The binder covers a strongly basic surface of arsenate reductase (glutaredoxin) from a Euryarchaeota archaeon. The start of a helix and several neighbouring loops present arginines and lysines around a cysteine and a serine. The binder is a nanobody that reaches this surface with all three of its binding loops, CDR1, CDR2 and CDR3.

Target sequence: MKKMRLKIFHNPRCSKSRQGKKLLEDKNITFETILYLDEQISKIEMEKIVNNFSDSPILLVRTKEKLFKELKINKEDLNDKKYVIELLSKYPKLIERPLLLSEKETIIGRPPENFLELI

Starting nanobody: EVQLVESGGGLVQPGGSLRLSCAASGFTSSIDAMGWFRQAPGQEREFVALIFTLDGVADYSDSAKGRFTISRDNAKNTVYLQMNSLKPEDTGVYFCAASDDDSADGDEDSYQYWGQGTQVTVSS

Modelled complex:
């Protein structure tokens, strides 16, 4: 019997990210914590994350960030998965968090209770 | 609209203590963090402390660590700053701020709502 391998994209400075991680811990779920702002995330990994997300790719982008506003991005471009993959690979600060990742699914933990749908 | 009202400022001797309060009203459900900034005359506004509303985690500037404590009364949407061991360099106008960013930090651009400020003077 093979365990599901779960990863959480985590920002310790983010209160919703902390609550998502705590929810998994309180339920004794085995997972790997990825500090995506401190670690280099490969383009291949970013492709998996975006392609495994079942909703519009714009939801994976933090559009209210100061950095996003400075880049002056046309929000219509965020409908294109390839564009979002490139953007988030270049600017990890723009990745929405927390994310719960399996081999097949990407779930945004907003609210953190959304993680329960995968586990 | 969120409104922030500070209180508790005043004149205190070096080594003394003071407790600032900030009451939030209006559409406060969007607020993810509240914090305090201060500004001495001729200086830029600087970060003092913040607290997240969801889990109560707090963060402090280096100058505040060990002397100041931020806390929150969930029932009243009020944030407090307990300031101990006050020094003349703590003198300034203290502003309450609120953010809709659940990872707000010491950058004042993270905060969308601001109070009018309350004066703290530490003088012998």

All structures and changes in binding described here are computed predictions, and none has been measured. Residues are numbered sequentially along each chain, without an antibody numbering scheme. Each mutant is built on and compared with the template, meaning the best design so far, which is initially the starting nanobody.

## Mutant 1: L54V

With L54V in CDR2, the nanobody is predicted to bind much more weakly. In the template, L54 lies against S15, K16 and Q19 of the target helix, whereas the mutant cannot be placed reliably on the target. Valine is still hydrophobic, but it is shorter and branches closer to the backbone, so it probably cannot cover the same patch. L54 stays.

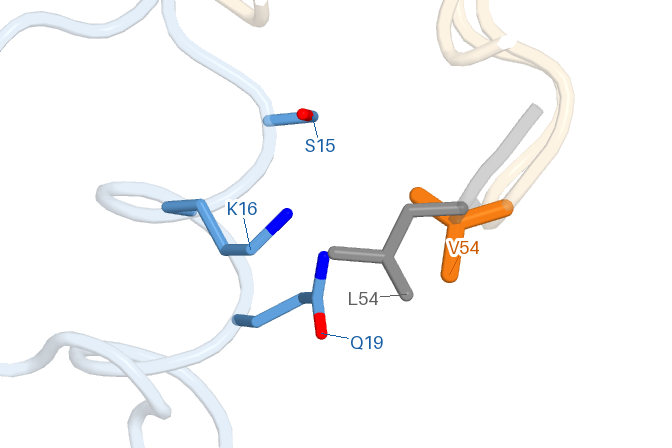
L54V is shown with the old side chain in gray, the new one in orange, and target residues S15, K16 and Q19 in blue. Dashes in these pictures mark polar contacts in a single prediction; the description keeps to bonds found in a majority of the models.

## Mutant 2: L54I

L54I, at the same position, is expected to hurt badly. The model finds no dependable arrangement to replace leucine's fit against target S15, K16 and Q19. Isoleucine has the same volume as leucine and differs in where it branches, which suggests that shape matters here as well as hydrophobicity. The template is unchanged.

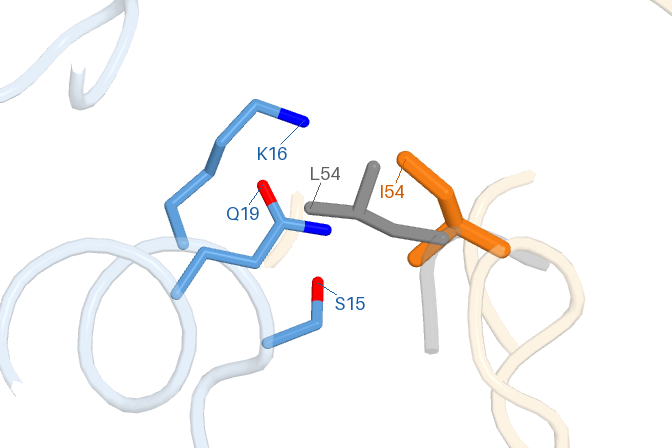
L54I is shown beside target S15, K16 and Q19.

## Mutant 3: V57E

The CDR2 substitution V57E makes binding less likely, by the model. V57 rests against target R18. Glutamate could in principle pair with that arginine, but the mutant's placement is too uncertain to show such a bond. A compact nonpolar contact may suit this spot better than a long, charged side chain, and valine is retained.

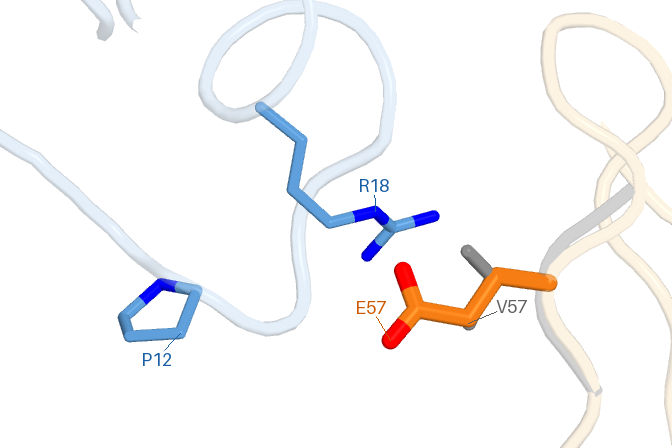
V57E is laid onto the template's pose, near target P12 and R18.

## Mutant 4: D101T

D101T, in CDR3, is predicted to weaken binding sharply. The template's D101 forms a salt bridge with R62 in a target loop, and the mutant yields no trustworthy complex. Threonine can form hydrogen bonds but has no charge, so lost attraction to this basic surface is a plausible cause. The substitution is dropped.

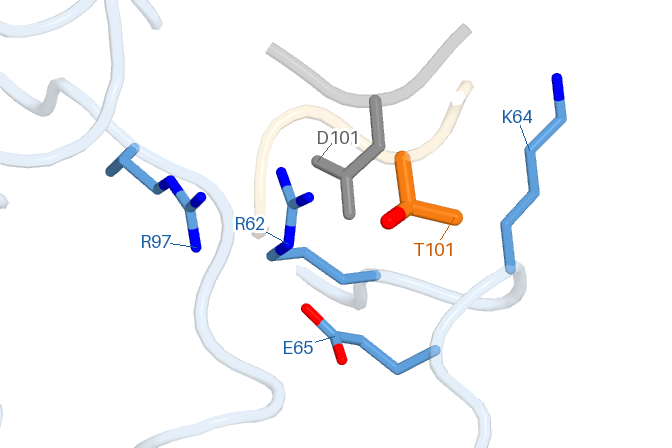
D101T appears with target R62, K64, E65 and R97.

## Mutant 5: D101Q

The D101Q mutant is far less likely to bind, by the model. A longer, neutral amide replaces the carboxylate that pairs with target R62, and no new contacts can be assigned with confidence. Extra reach and polarity apparently do not make up for the charge. The template keeps its aspartate.

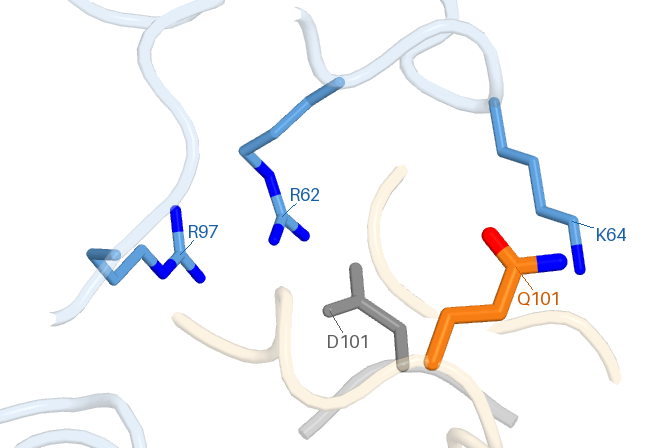
D101Q appears with target R62, K64 and R97.

## Mutant 6: D101S

D101S is expected to hurt severely. Serine cannot reproduce the salt bridge to target R62, and the binding geometry becomes uncertain. Because serine is small, crowding is an unlikely explanation. The three neutral replacements differ in size and shape, so the missing charge is the simplest common cause. D101 is kept.

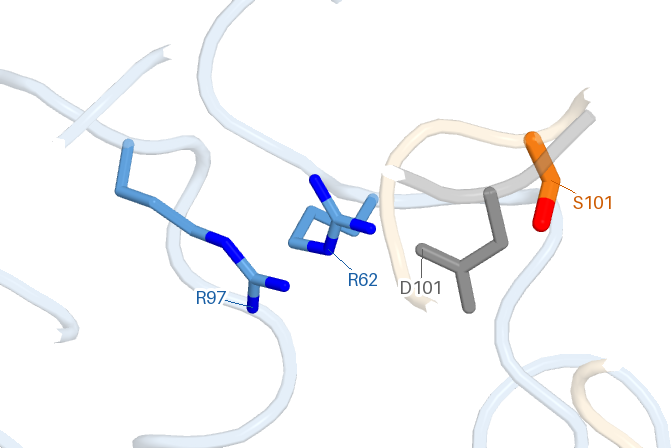
D101S is drawn next to target R62 and R97.

## Mutant 7: D102S

One position further along CDR3, D102S is predicted to bind much more weakly. D102 forms salt bridges with target K16, R97 and R110, sits against C14 and K16, and shares a backbone-to-backbone hydrogen bond with S15. The mutant has no reliable bound structure. Aspartate probably anchors the loop among these positive charges, a role that a hydroxyl would fill poorly. The template stands.

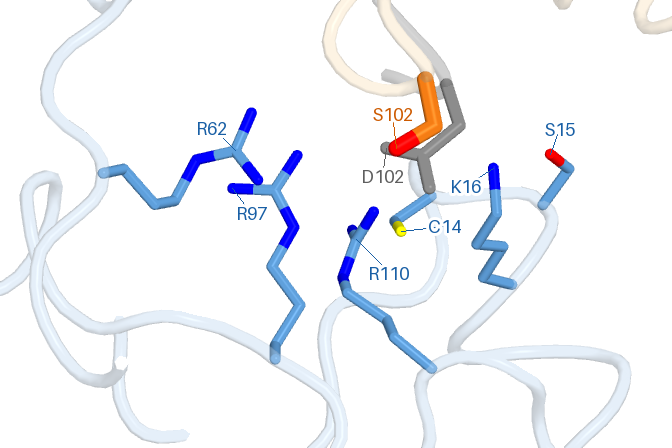
D102S is overlaid on the template's pose among target C14, S15, K16, R62, R97 and R110.

## Mutant 8: D102W

By the model, D102W makes binding far less likely. A large, neutral ring replaces the acid held between target K16, R97 and R110, and the nanobody no longer settles convincingly on the site. Tryptophan can stack against arginine, but here that possibility seems a poor exchange for a compact negative charge. The mutant is set aside.

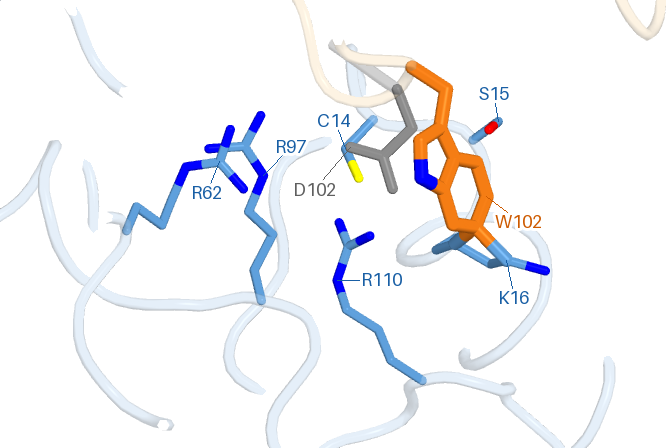
D102W is shown among target C14, S15, K16, R62, R97 and R110.

## Mutant 9: D55N

In CDR2, D55N is expected to hurt a great deal. D55 forms a salt bridge with R18 on the target helix, while the asparagine's contacts cannot be established. Asparagine has nearly the same size and shape as aspartate, so the comparison points fairly directly to charge as the important property. D55 remains.

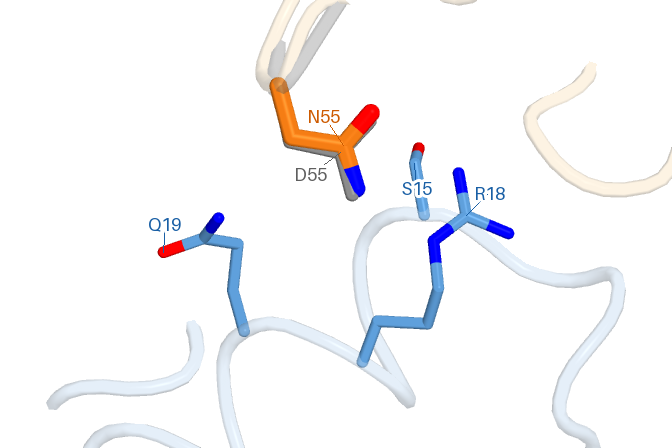
D55N is laid onto the template's pose beside target S15, R18 and Q19.

## Mutant 10: D102E

The CDR3 mutant D102E is predicted to bind far more weakly. It retains the charge that pairs with target K16, R97 and R110, yet gives no credible docked arrangement. The extra methylene may prevent the carboxylate from meeting these partners while the backbone stays bonded to target S15. Charge alone appears insufficient, and the substitution is not adopted.

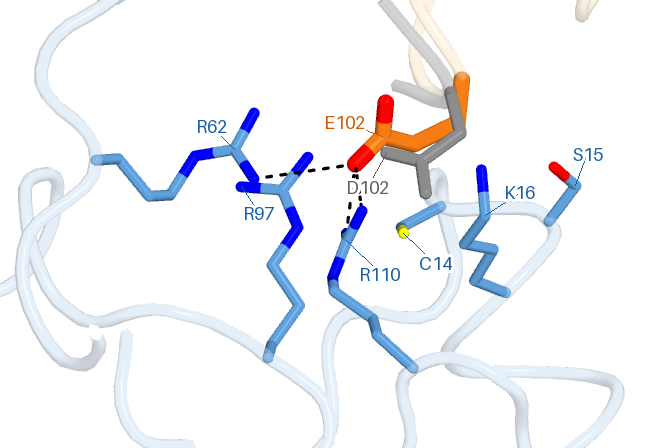
D102E is drawn with target C14, S15, K16, R62, R97 and R110.

## Mutant 11: D102M

D102M leaves the nanobody much less likely to bind, by the model. Methionine might conceivably rest against target C14 and K16 as aspartate does, but it cannot form the salt bridges, and its position is unresolved. Taken together, the four replacements suggest that this site needs both a negative charge and a short reach. D102 is retained.

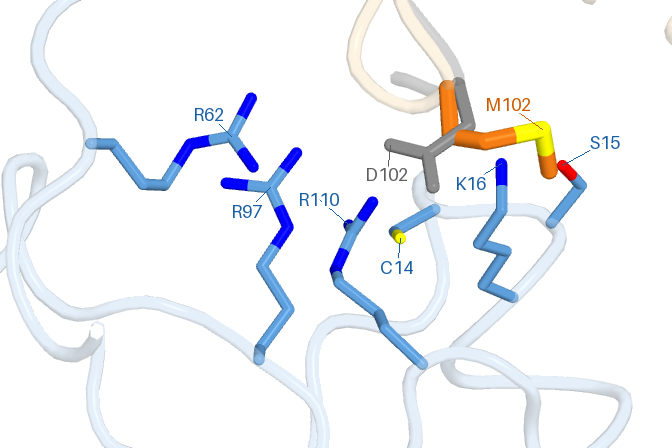
D102M is superimposed on the template's pose, with target C14, S15, K16, R62, R97 and R110.

## Mutant 12: V57R

V57R, in CDR2, is expected to hurt. Valine's contact with target R18 gives way to a complex the model cannot define well. Repulsion between the arginines could contribute, but glutamate is also unfavorable here. A preference for a small nonpolar side chain would account for both results, and V57 stays.

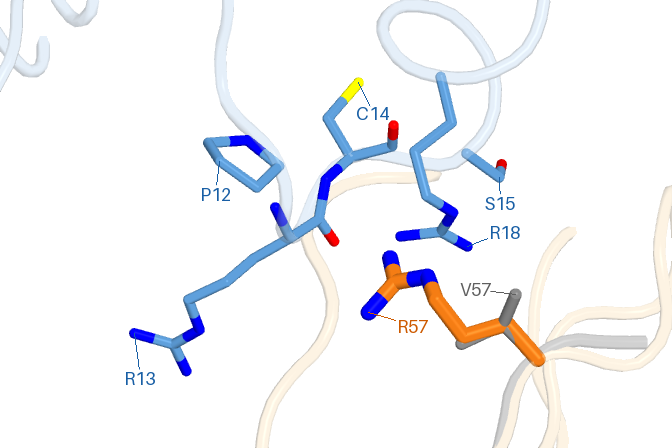
V57R is overlaid on the template's pose near target P12, R13, C14, S15 and R18.

## Mutant 13: D109S

With D109S in CDR3, the nanobody is predicted to bind more tightly. D109 forms a salt bridge with target K66, whereas S109 makes no consistent contact with the target. The salt bridge between binder D105 and target R13 also disappears.

These losses do not explain the gain. One possibility is that removing a charge eases repulsion within the very acidic CDR3, helping it adopt its bound shape. D109S is carried forward, and this mutant becomes the template.

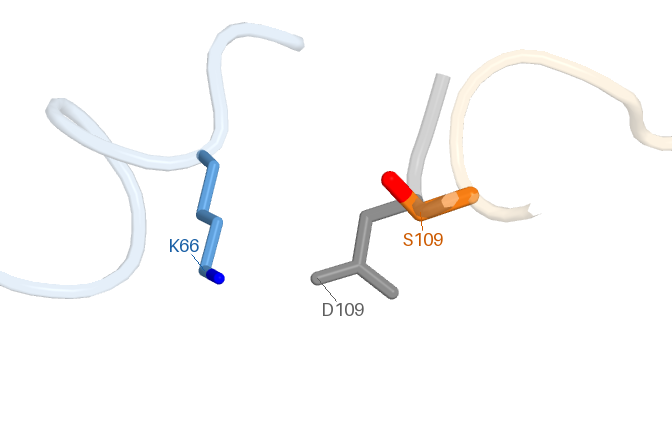
D109S is shown with target K66.

## Mutant 14: L54Q

On the new template, the CDR2 substitution L54Q is predicted to weaken binding greatly. Leucine covers target S15, K16 and Q19, but the glutamine mutant has no well-defined position on the target. Although these target residues are polar, their carbon atoms probably offer a surface that leucine fits closely. That reading also agrees with the valine and isoleucine results. L54 is kept.

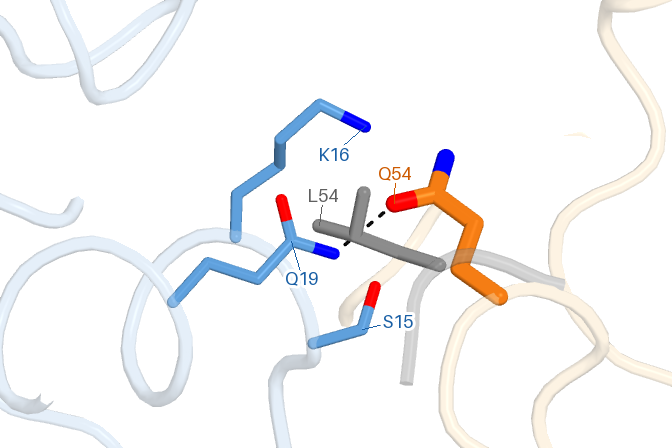
L54Q appears beside target S15, K16 and Q19.

## Mutant 15: D105T

D105T, in CDR3, is expected to help. In the current template D105 only grazes target R13, and T105 does the same, so the contacts offer no clear explanation. With its salt bridge already gone, the aspartate may add repulsion within the loop for little return, or threonine may favor a more suitable loop shape. D105T joins D109S in the template.

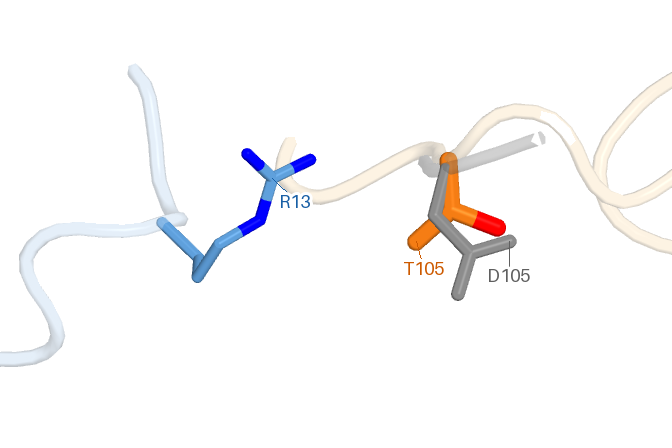
D105T is drawn beside target R13.

## Mutant 16: A104W

The CDR3 mutant A104W is predicted to bind much more weakly. A104 hydrogen-bonds to target R13 through its backbone. W104 makes a backbone-to-backbone hydrogen bond with R13 and also lies against it. Elsewhere, binder D101 gains a salt bridge to target R62 that the current template lacks, and binder D102 gains a hydrogen bond to the backbone of target K16.

However, binder S103 loses its close fit against target R13 and C14. The bulky ring may shift the loop at a cost that outweighs the added bonds, although the contacts alone do not settle this. A104 stays.

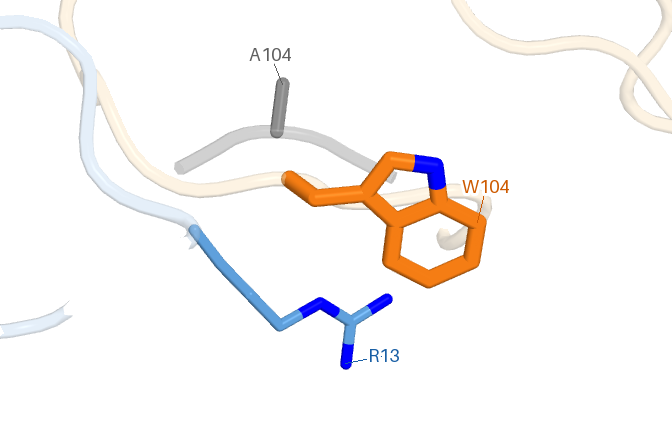
A104W is shown next to target R13.

## The resulting design and its interface

The best design overall carries D105T and D109S. It is predicted to bind much more tightly than the starting nanobody, and its interface is modelled with confidence.

Final nanobody: EVQLVESGGGLVQPGGSLRLSCAASGFTSSIDAMGWFRQAPGQEREFVALIFTLDGVADYSDSAKGRFTISRDNAKNTVYLQMNSLKPEDTGVYFCAASDDDSATGDESSYQYWGQGTQVTVSS

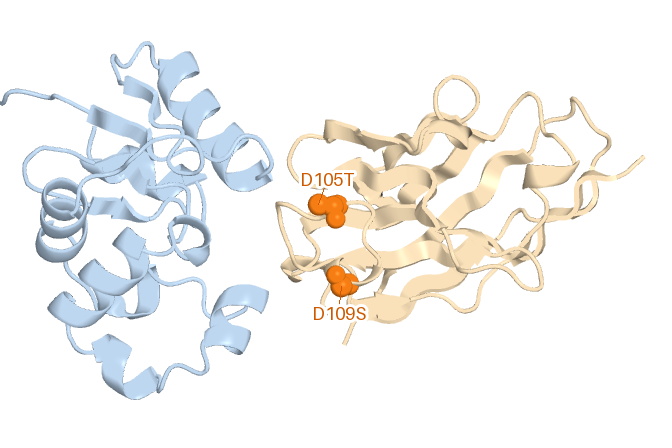
The whole final complex is shown with the target in pale blue, the binder in pale orange, and the side chains changed by D105T and D109S as orange spheres.

The predictions favor short acidic side chains placed precisely against this basic surface. Binder D102 is central, meeting target K16, R97 and R110, and even glutamate is a poor replacement. Binder D55 is best kept charged for target R18. Binder D101 is also preferred to every neutral replacement tried, although its salt bridge to target R62 is not a steady feature of the final complex.

Beside these charges, the model favors nonpolar side chains on the target helix: leucine specifically at binder position 54, against S15, K16 and Q19, and compact valine at 57, against R18. In CDR3, alanine at 104 bonds to target R13 through its backbone and appears to leave room for S103 to contact target R13, C14 and R97. Binder D32 pairs with target K16 and binder F52 rests on target S15, but these two positions, like S103, are untested.

The predictions argue against neutralizing binder positions 55, 101 or 102, lengthening 102, reshaping 54, charging 57 or putting a bulky ring at 104. At 105 and 109, which contribute little direct contact in the final design, they favor small, neutral polar side chains over aspartate, even on so positive a target surface.